# Minibinder replacements against a Ly6/PLAUR domain protein

The target is phospholipase A2 inhibitor and Ly6/PLAUR domain-containing protein, from Episquamata.

Target sequence: MGFTNMASLSSLSFLLATLITQGSCLICETCQDPGKDCTGLSRTCGETEDTCLTFVGINSLWSEKITETIKVCSARSNCQPGPISVTINSEIHFRSASSCCQEDLCNKKKLDMPPENTTLNGLTCPTCFDLGSDQCEVIESLNCVGEDNHCITSSGTLIAGGVPMMFASRGCGSASACALPLDTDIYSAGLTFHLKKIGCSPAVKANST

Starting binder: DSYARYHIKLMYKLAELLDNEDDRRYVEDLIDEYIRQHPGGDYDRADLEAFVAYIFRLINELRELRRRQ

Computed backbone of the complex, before any changes:
Amino acid sequence: MGFTNMASLSSLSFLLATLITQGSCLICETCQDPGKDCTGLSRTCGETEDTCLTFVGINSLWSEKITETIKVCSARSNCQPGPISVTINSEIHFRSASSCCQEDLCNKKKLDMPPENTTLNGLTCPTCFDLGSDQCEVIESLNCVGEDNHCITSSGTLIAGGVPMMFASRGCGSASACALPLDTDIYSAGLTFHLKKIGCSPAVKANST
Amino acid sequence: DSYARYHIKLMYKLAELLDNEDDRRYVEDLIDEYIRQHPGGDYDRADLEAFVAYIFRLINELRELRRRQ
Repeated sequence: MGFTNMASLSSLSFLLATLITQGSCLICETCQDPGKDCTGLSRTCGETEDTCLTFVGINSLWSEKITETIKVCSARSNCQPGPISVTINSEIHFRSASSCCQEDLCNKKKLDMPPENTTLNGLTCPTCFDLGSDQCEVIESLNCVGEDNHCITSSGTLIAGGVPMMFASRGCGSASACALPLDTDIYSAGLTFHLKKIGCSPAVKANST
Repeated sequence: DSYARYHIKLMYKLAELLDNEDDRRYVEDLIDEYIRQHPGGDYDRADLEAFVAYIFRLINELRELRRRQ
């Protein structure tokens, strides 16, 4: 009766432990819609996707704005370090926010986008944009706004309708834009940006008189 | 429709990247004709996105052509 009968209890404990560890795959809401929220189906994430991601982006070209929300299974390495703001050629202003969470369907809730700040902050950066190259020629300076206190240089692949082309850009950006993960896709205005390089430096004062 | 207006402006701005004046005019004329084919300002989103992709490809091909010459 002694310890040999306790082996049956140990076997049950192993079975319970096995059941407890099964089905640990993360489940996330997946969708992509116009506006500041989206609703979609649940997806069981792959083995390398350990987070649920919500992304809200606003892409402005002068007075024209495109706001979109994406919810997806992702990796923690793709999580934004904070709200992103980037301005290129004085004409394109990109803002985004994201949230990562690691519980099933935790990304169902709406992500609040910080308010836009268009107040000039007294800083300036070189600005340019080009296609077909990983470098662009600076022909002007850009006055930065809000919390955009860094000069950003970026390059990679722009994909439109499955058509890839190299791009290069320089402009003003937030400190968090400098920490964007490389070799991941950024979706904006129906376009896909695959960032290969990001360079950053503190922005300089616009006036030295 | 703000989506269509954004992409039309984007295509014109991207055409400005072409250094060759004839190439720039050629691309701008294609955009102008596309707009004329939609006089009510109604754009099917999938069709618009396909046209944007075509313009992006054309700009890239023209830039590559001039680089080789």

All structures and outcomes here are computed, and none has been tested experimentally.

## R63W

Problem: Binder Arg63, on helix 3, forms a salt bridge with target Asp130 and hydrogen-bonds to Leu131's backbone. Should I expect R63W to boost binding?

Solution: No, expect a steep decline. Tryptophan rests against target Leu131 and Gly132, but its bulky ring probably substitutes poorly for the lost polar contacts. The start remains the working design.

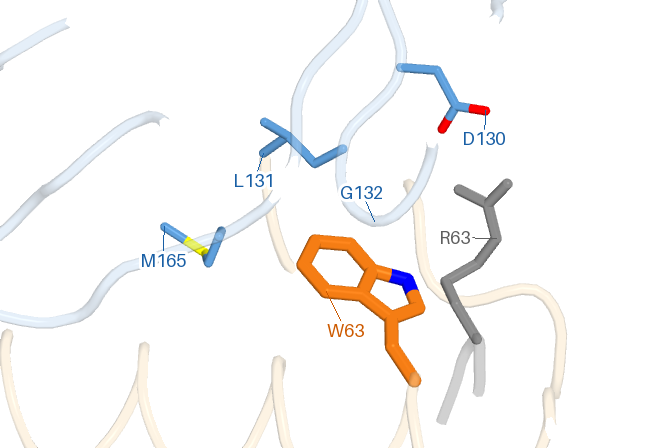
R63W, with the old side chain gray, the new one orange, and target Asp130, Leu131 and Gly132 blue. Throughout, dashed lines are the polar contacts of just the one model drawn; the text follows the consensus of the predictions, so the two can differ.

## Y6H and R45I

Problem: Binder Tyr6, on helix 1, hydrogen-bonds to target Asn59 and touches Ser60, Leu61, Glu64, Ile66 and Ala189. Binder Arg45, on helix 3, has no consistent partner. Before I order Y6H with R45I, do they hurt binding?

Solution: Yes, predicted binding suffers badly. The design cannot be placed reliably on the target, and neither replacement can be blamed alone.

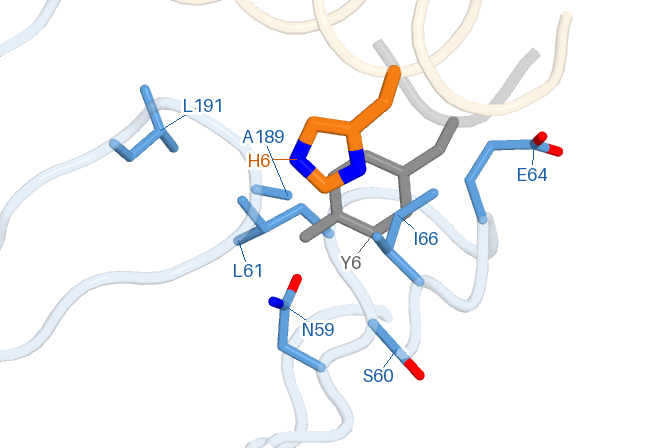
Y6H beside target Asn59, Leu61 and Glu64.

## R5Y

Problem: Binder Arg5, on helix 1, forms a salt bridge with target Glu64. Would I regret ordering R5Y?

Solution: Probably; predicted binding gets much worse. Tyrosine only grazes target Glu64, suggesting that this acidic strand residue needs a positive partner here.

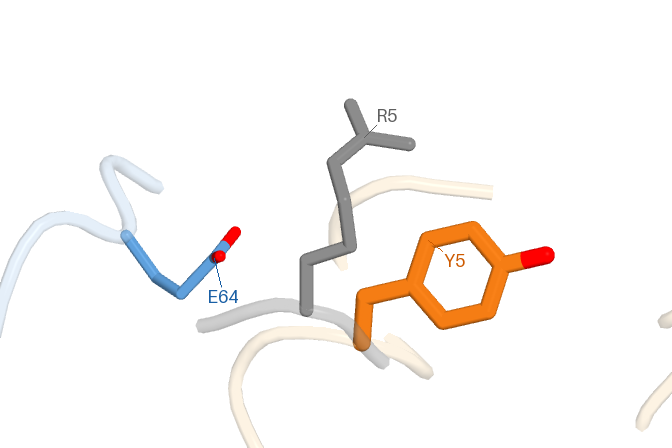
R5Y beside target Glu64.

## R63Y

Problem: Binder Arg63 engages target Asp130 and Leu131. How does R63Y affect the favourability of binding?

Solution: It goes down sharply in the prediction. No dependable bound arrangement emerges, though the result echoes tryptophan's and suggests that aromatics fit poorly here.

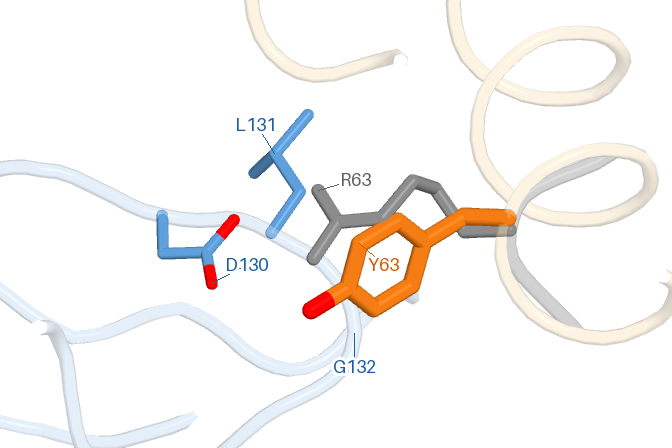
R63Y laid onto the earlier design's pose, near target Asp130, Leu131 and Gly132.

## Y6A

Problem: Binder Tyr6 lies across target Asn59, Leu61, Glu64 and their neighbours. Should I expect Y6A to boost binding?

Solution: Yes, a boost is likely, and Y6A enters the working design. Alanine keeps only target Glu64, while binder Lys9 gains a hydrogen bond to target Trp62's backbone and binder Leu10 settles against that tryptophan. Removing the ring may let helix 1 seat better.

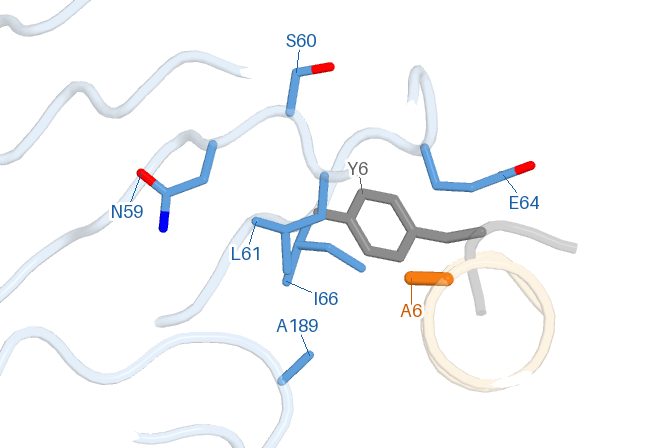
Y6A beside target Asn59, Leu61 and Glu64.

## K13V and V52W

Problem: Binder Lys13 leans on target Trp62, and binder Val52 skims target Ala160. Do K13V and V52W hurt binding?

Solution: Yes, modelled binding suffers greatly. Valine retains target Trp62, and the new tryptophan meets target Ala160 and Leu191, but binder Leu17 and Ile59 lose target Met165. Either added bulk or lost charge could be responsible.

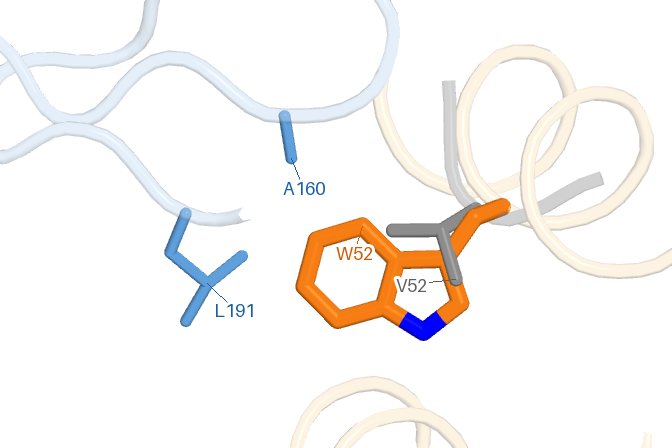
V52W beside target Ala160 and Leu191.

## A53G and F56L

Problem: On helix 3, binder Ala53 touches target Gly161, while binder Phe56 covers target Leu158, Ala160, Val163 and Met165. Would I regret ordering A53G with F56L?

Solution: No, predicted binding improves, and both join the working design. Glycine brushes the target around Gly161, and leucine keeps Val163 and Met165. Smaller residues may fit this hydrophobic surface better, though their separate contributions are unknown.

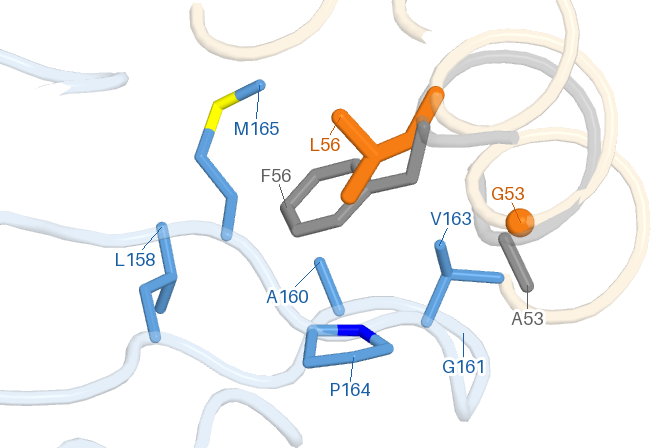
F56L and A53G beside target Gly161, Val163 and Met165.

## S2P

Problem: Binder Ser2, at the start of helix 1, hydrogen-bonds to target Lys65's backbone. How does S2P affect the favourability of binding?

Solution: It is essentially unaffected in the prediction, so serine stays. Proline loses the bond and only skims target Glu64, Lys65 and Ile66, suggesting that the bond contributes little.

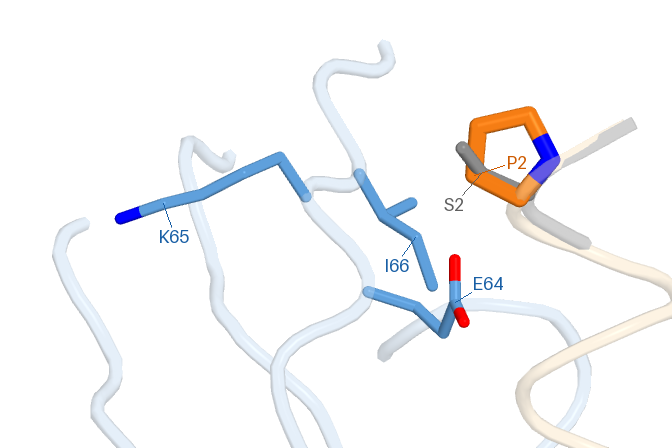
S2P beside target Glu64, Lys65 and Ile66.

## R63E

Problem: In the working design, binder Arg63 only grazes target Gly132 and Met165. Should I expect R63E to boost binding?

Solution: No, expect little change; arginine stays. Glutamate finds no lasting target partner. The charge reversal is probably tolerated because the earlier salt bridge is already absent.

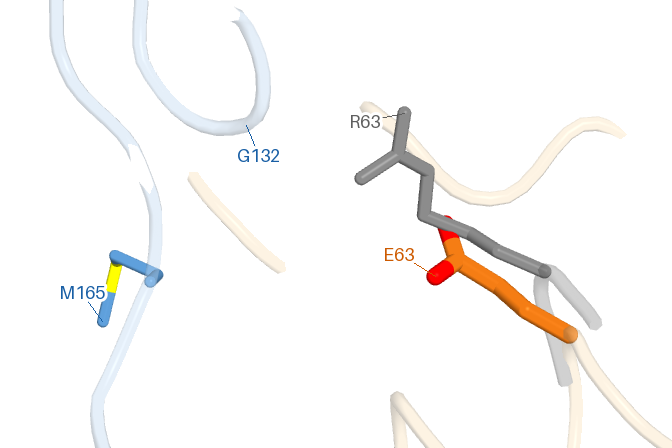
R63E beside target Gly132 and Met165.

## A6L and G53S

Problem: Binder Ala6 touches target Glu64, and binder Gly53 brushes target Ala160, Gly161 and Val163. Before I order A6L with G53S, do they hurt binding?

Solution: No, they are predicted to be essentially neutral, and neither is kept. Leucine reaches target Leu61, Trp62, Glu64 and Ile66, while serine hydrogen-bonds to the target backbone at Ala160 and Gly161. Packing lost elsewhere, including binder Lys9 against target Trp62, may offset these gains.

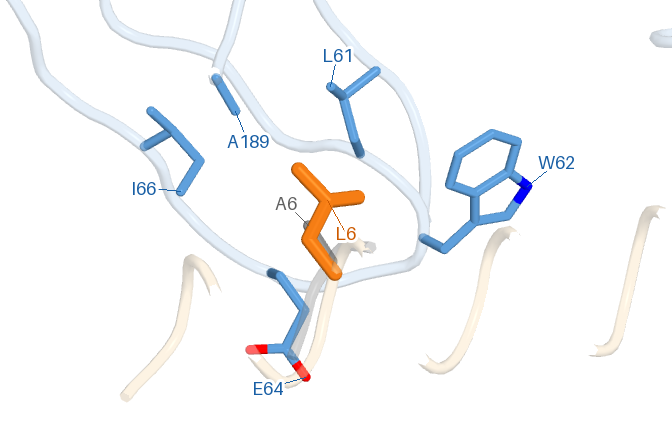
A6L beside target Leu61, Trp62, Glu64 and Ile66.

## L56Y

Problem: Binder Leu56 sits against target Val163 and Met165. Would I regret ordering L56Y?

Solution: Probably; computed binding gets far worse. Tyrosine touches the same residues, so contacts do not explain the drop. Its larger, hydroxyl-bearing ring may suit this nonpolar patch poorly.

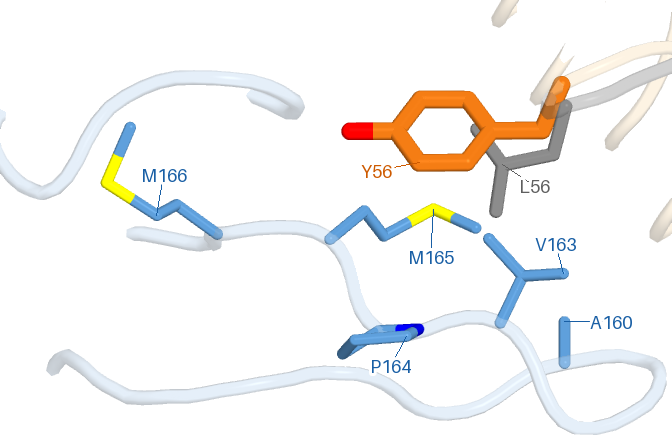
L56Y beside target Val163 and Met165.

## I59V

Problem: Binder Ile59, on helix 3, now has no persistent target contact. How does I59V affect the favourability of binding?

Solution: It goes up in the prediction, and I59V joins the working design. Valine merely brushes target Met165, but binder Asn60 and Arg63 gain hydrogen bonds to the target backbone at Pro164 and Gly132, respectively. The shorter side chain may let the helix settle closer.

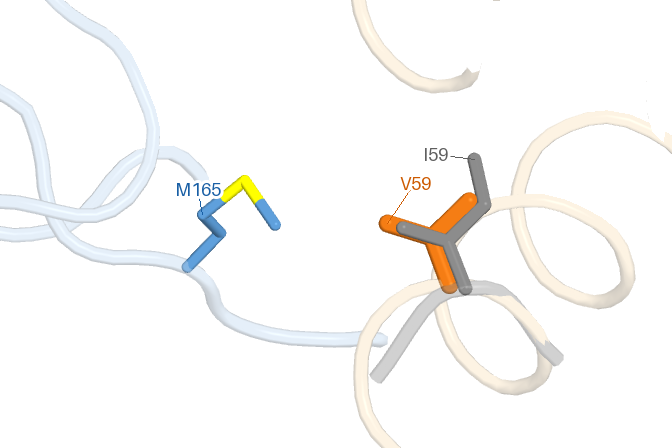
I59V beside target Met165.

## H7F and G53K

Problem: Binder His7 touches target Ala189 and hydrogen-bonds to its backbone, while binder Gly53 lies near target Gly161. Should I expect H7F with G53K to boost binding?

Solution: No, expect a large decline. The design has no reliable placement. Lysine might crowd the target loop, but its effect cannot be separated from phenylalanine's.

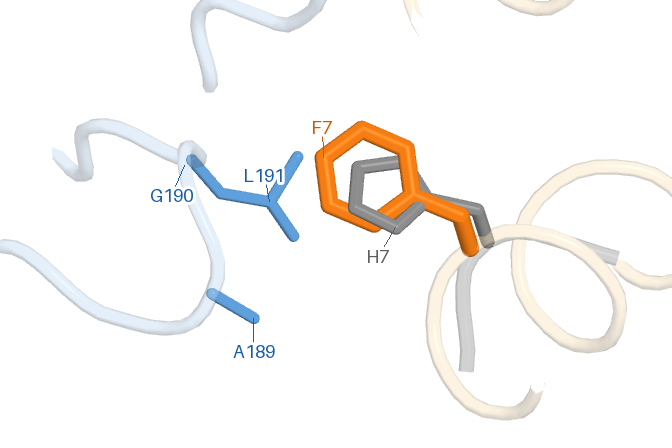
H7F beside target Ala189, Gly190 and Leu191.

## Y3E

Problem: Binder Tyr3, on helix 1, rests on target Ala189. Before I order Y3E, does it hurt binding?

Solution: No, it is essentially neutral in the prediction; tyrosine stays. Glutamate touches target Ile66 and Ala189, though repulsion from nearby target Glu68 may cancel any benefit.

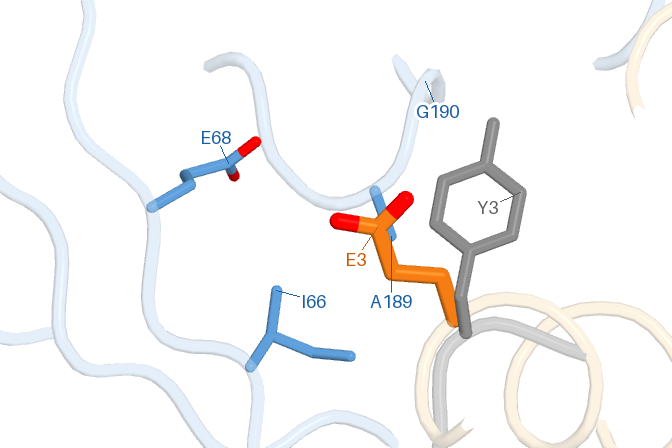
Y3E beside target Ile66, Glu68 and Ala189.

## E49Y

Problem: Binder Glu49, on helix 3, lightly contacts target Gly161 and Gly190. Would I regret ordering E49Y?

Solution: Not really; predicted binding is about the same, and glutamate stays. Tyrosine hydrogen-bonds to target Ala189's backbone and lies against Gly190. The contacts do not explain why no gain follows.

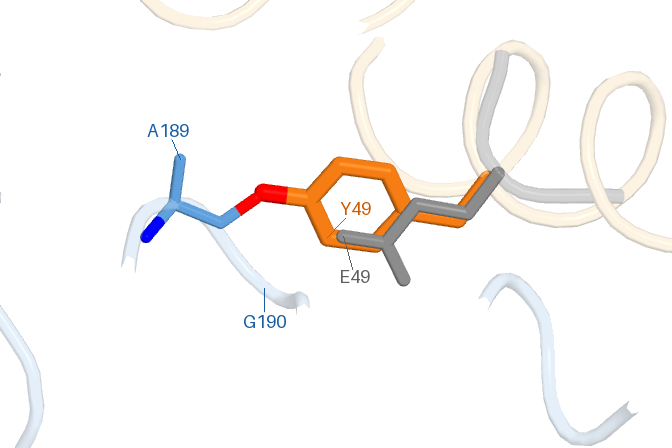
E49Y beside target Ala189 and Gly190.

## H7L

Problem: Binder His7 hydrogen-bonds to the target loop at Ala189. How does H7L affect the favourability of binding?

Solution: It is computed to be about the same, so histidine stays. Leucine meets target Leu191 instead, and this hydrophobic contact may compensate for the lost bond.

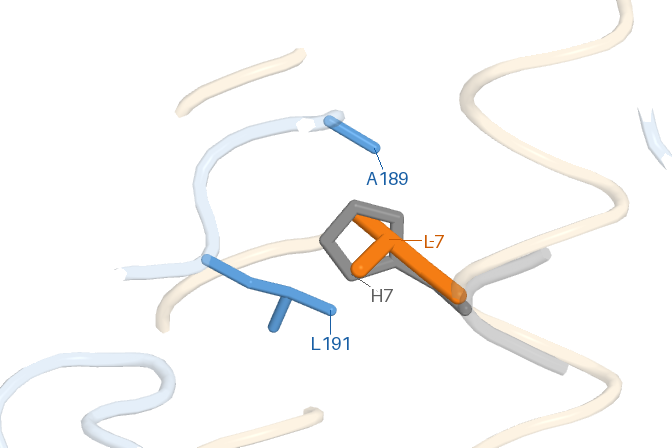
H7L beside target Ala189 and Leu191.

## S2Q

Problem: Binder Ser2 hydrogen-bonds to target Lys65's backbone. Should I expect S2Q to boost binding?

Solution: No, expect no real change, and serine remains. Like proline, glutamine only grazes target Glu64, Lys65 and Ile66, again suggesting a dispensable bond.

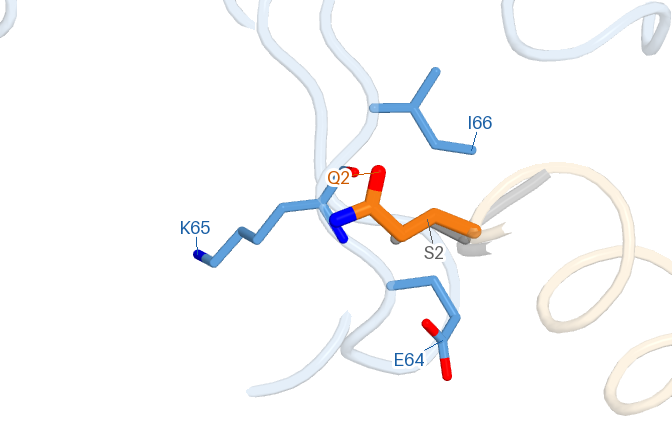
S2Q beside target Glu64, Lys65 and Ile66.

## K13R

Problem: Binder Lys13, on helix 1, lies against target Trp62. Before I order K13R, does it hurt binding?

Solution: No, the predicted effect is essentially neutral, and lysine stays. Arginine keeps target Trp62 and adds a salt bridge to Glu91, whose value may be limited by competition with water.

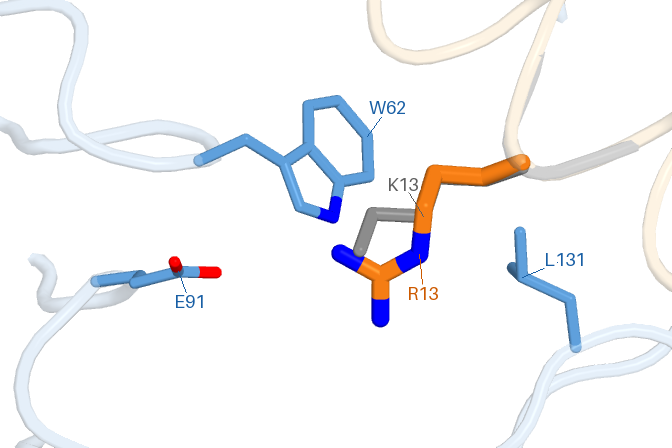
K13R beside target Trp62 and Glu91.

## The final design

The best design carries Y6A, A53G, F56L and I59V. It ranks far above the start in predicted binding, with a confidently modelled interface.

Final binder: DSYARAHIKLMYKLAELLDNEDDRRYVEDLIDEYIRQHPGGDYDRADLEAFVGYILRLVNELRELRRRQ

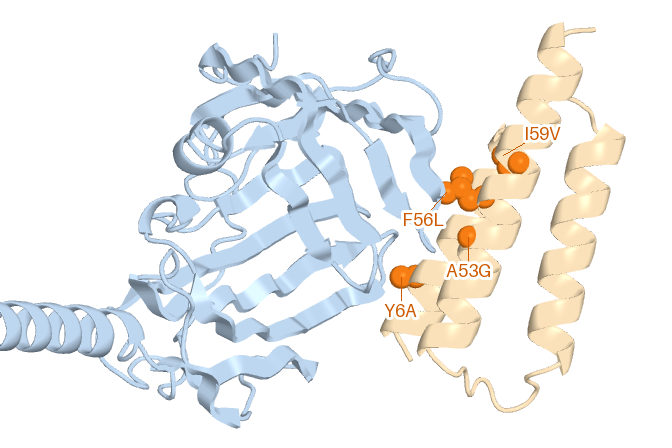
The final complex, with the target pale blue, the binder pale orange, and side chains that differ from the start as orange spheres.

## What this target wants

On binder helix 1, the predictions favour positive Arg5 and Lys9 facing target Glu64, and alanine over tyrosine at position 6. Binder Leu10, Leu14 and Leu17 supply hydrophobic contact across target Trp62, Leu191, Met165 and Leu131. Binder position 13 accepts lysine or arginine, position 7 accepts histidine or leucine, and positions 2 and 3 appear tolerant.

On helix 3, they favour modest side chains near target Val163 and Met165: binder Leu56 together with a small residue at 53, and Val59. Binder Arg57 adds packing, while Asn60 and Arg63 reach the target backbone.

They disfavour tyrosine at binder positions 5 and 56, tryptophan or tyrosine at 63, and the pairs Y6H with R45I, K13V with V52W, and H7F with G53K. Extra contacts alone do not ensure better predicted binding, and every improvement here comes with smaller side chains.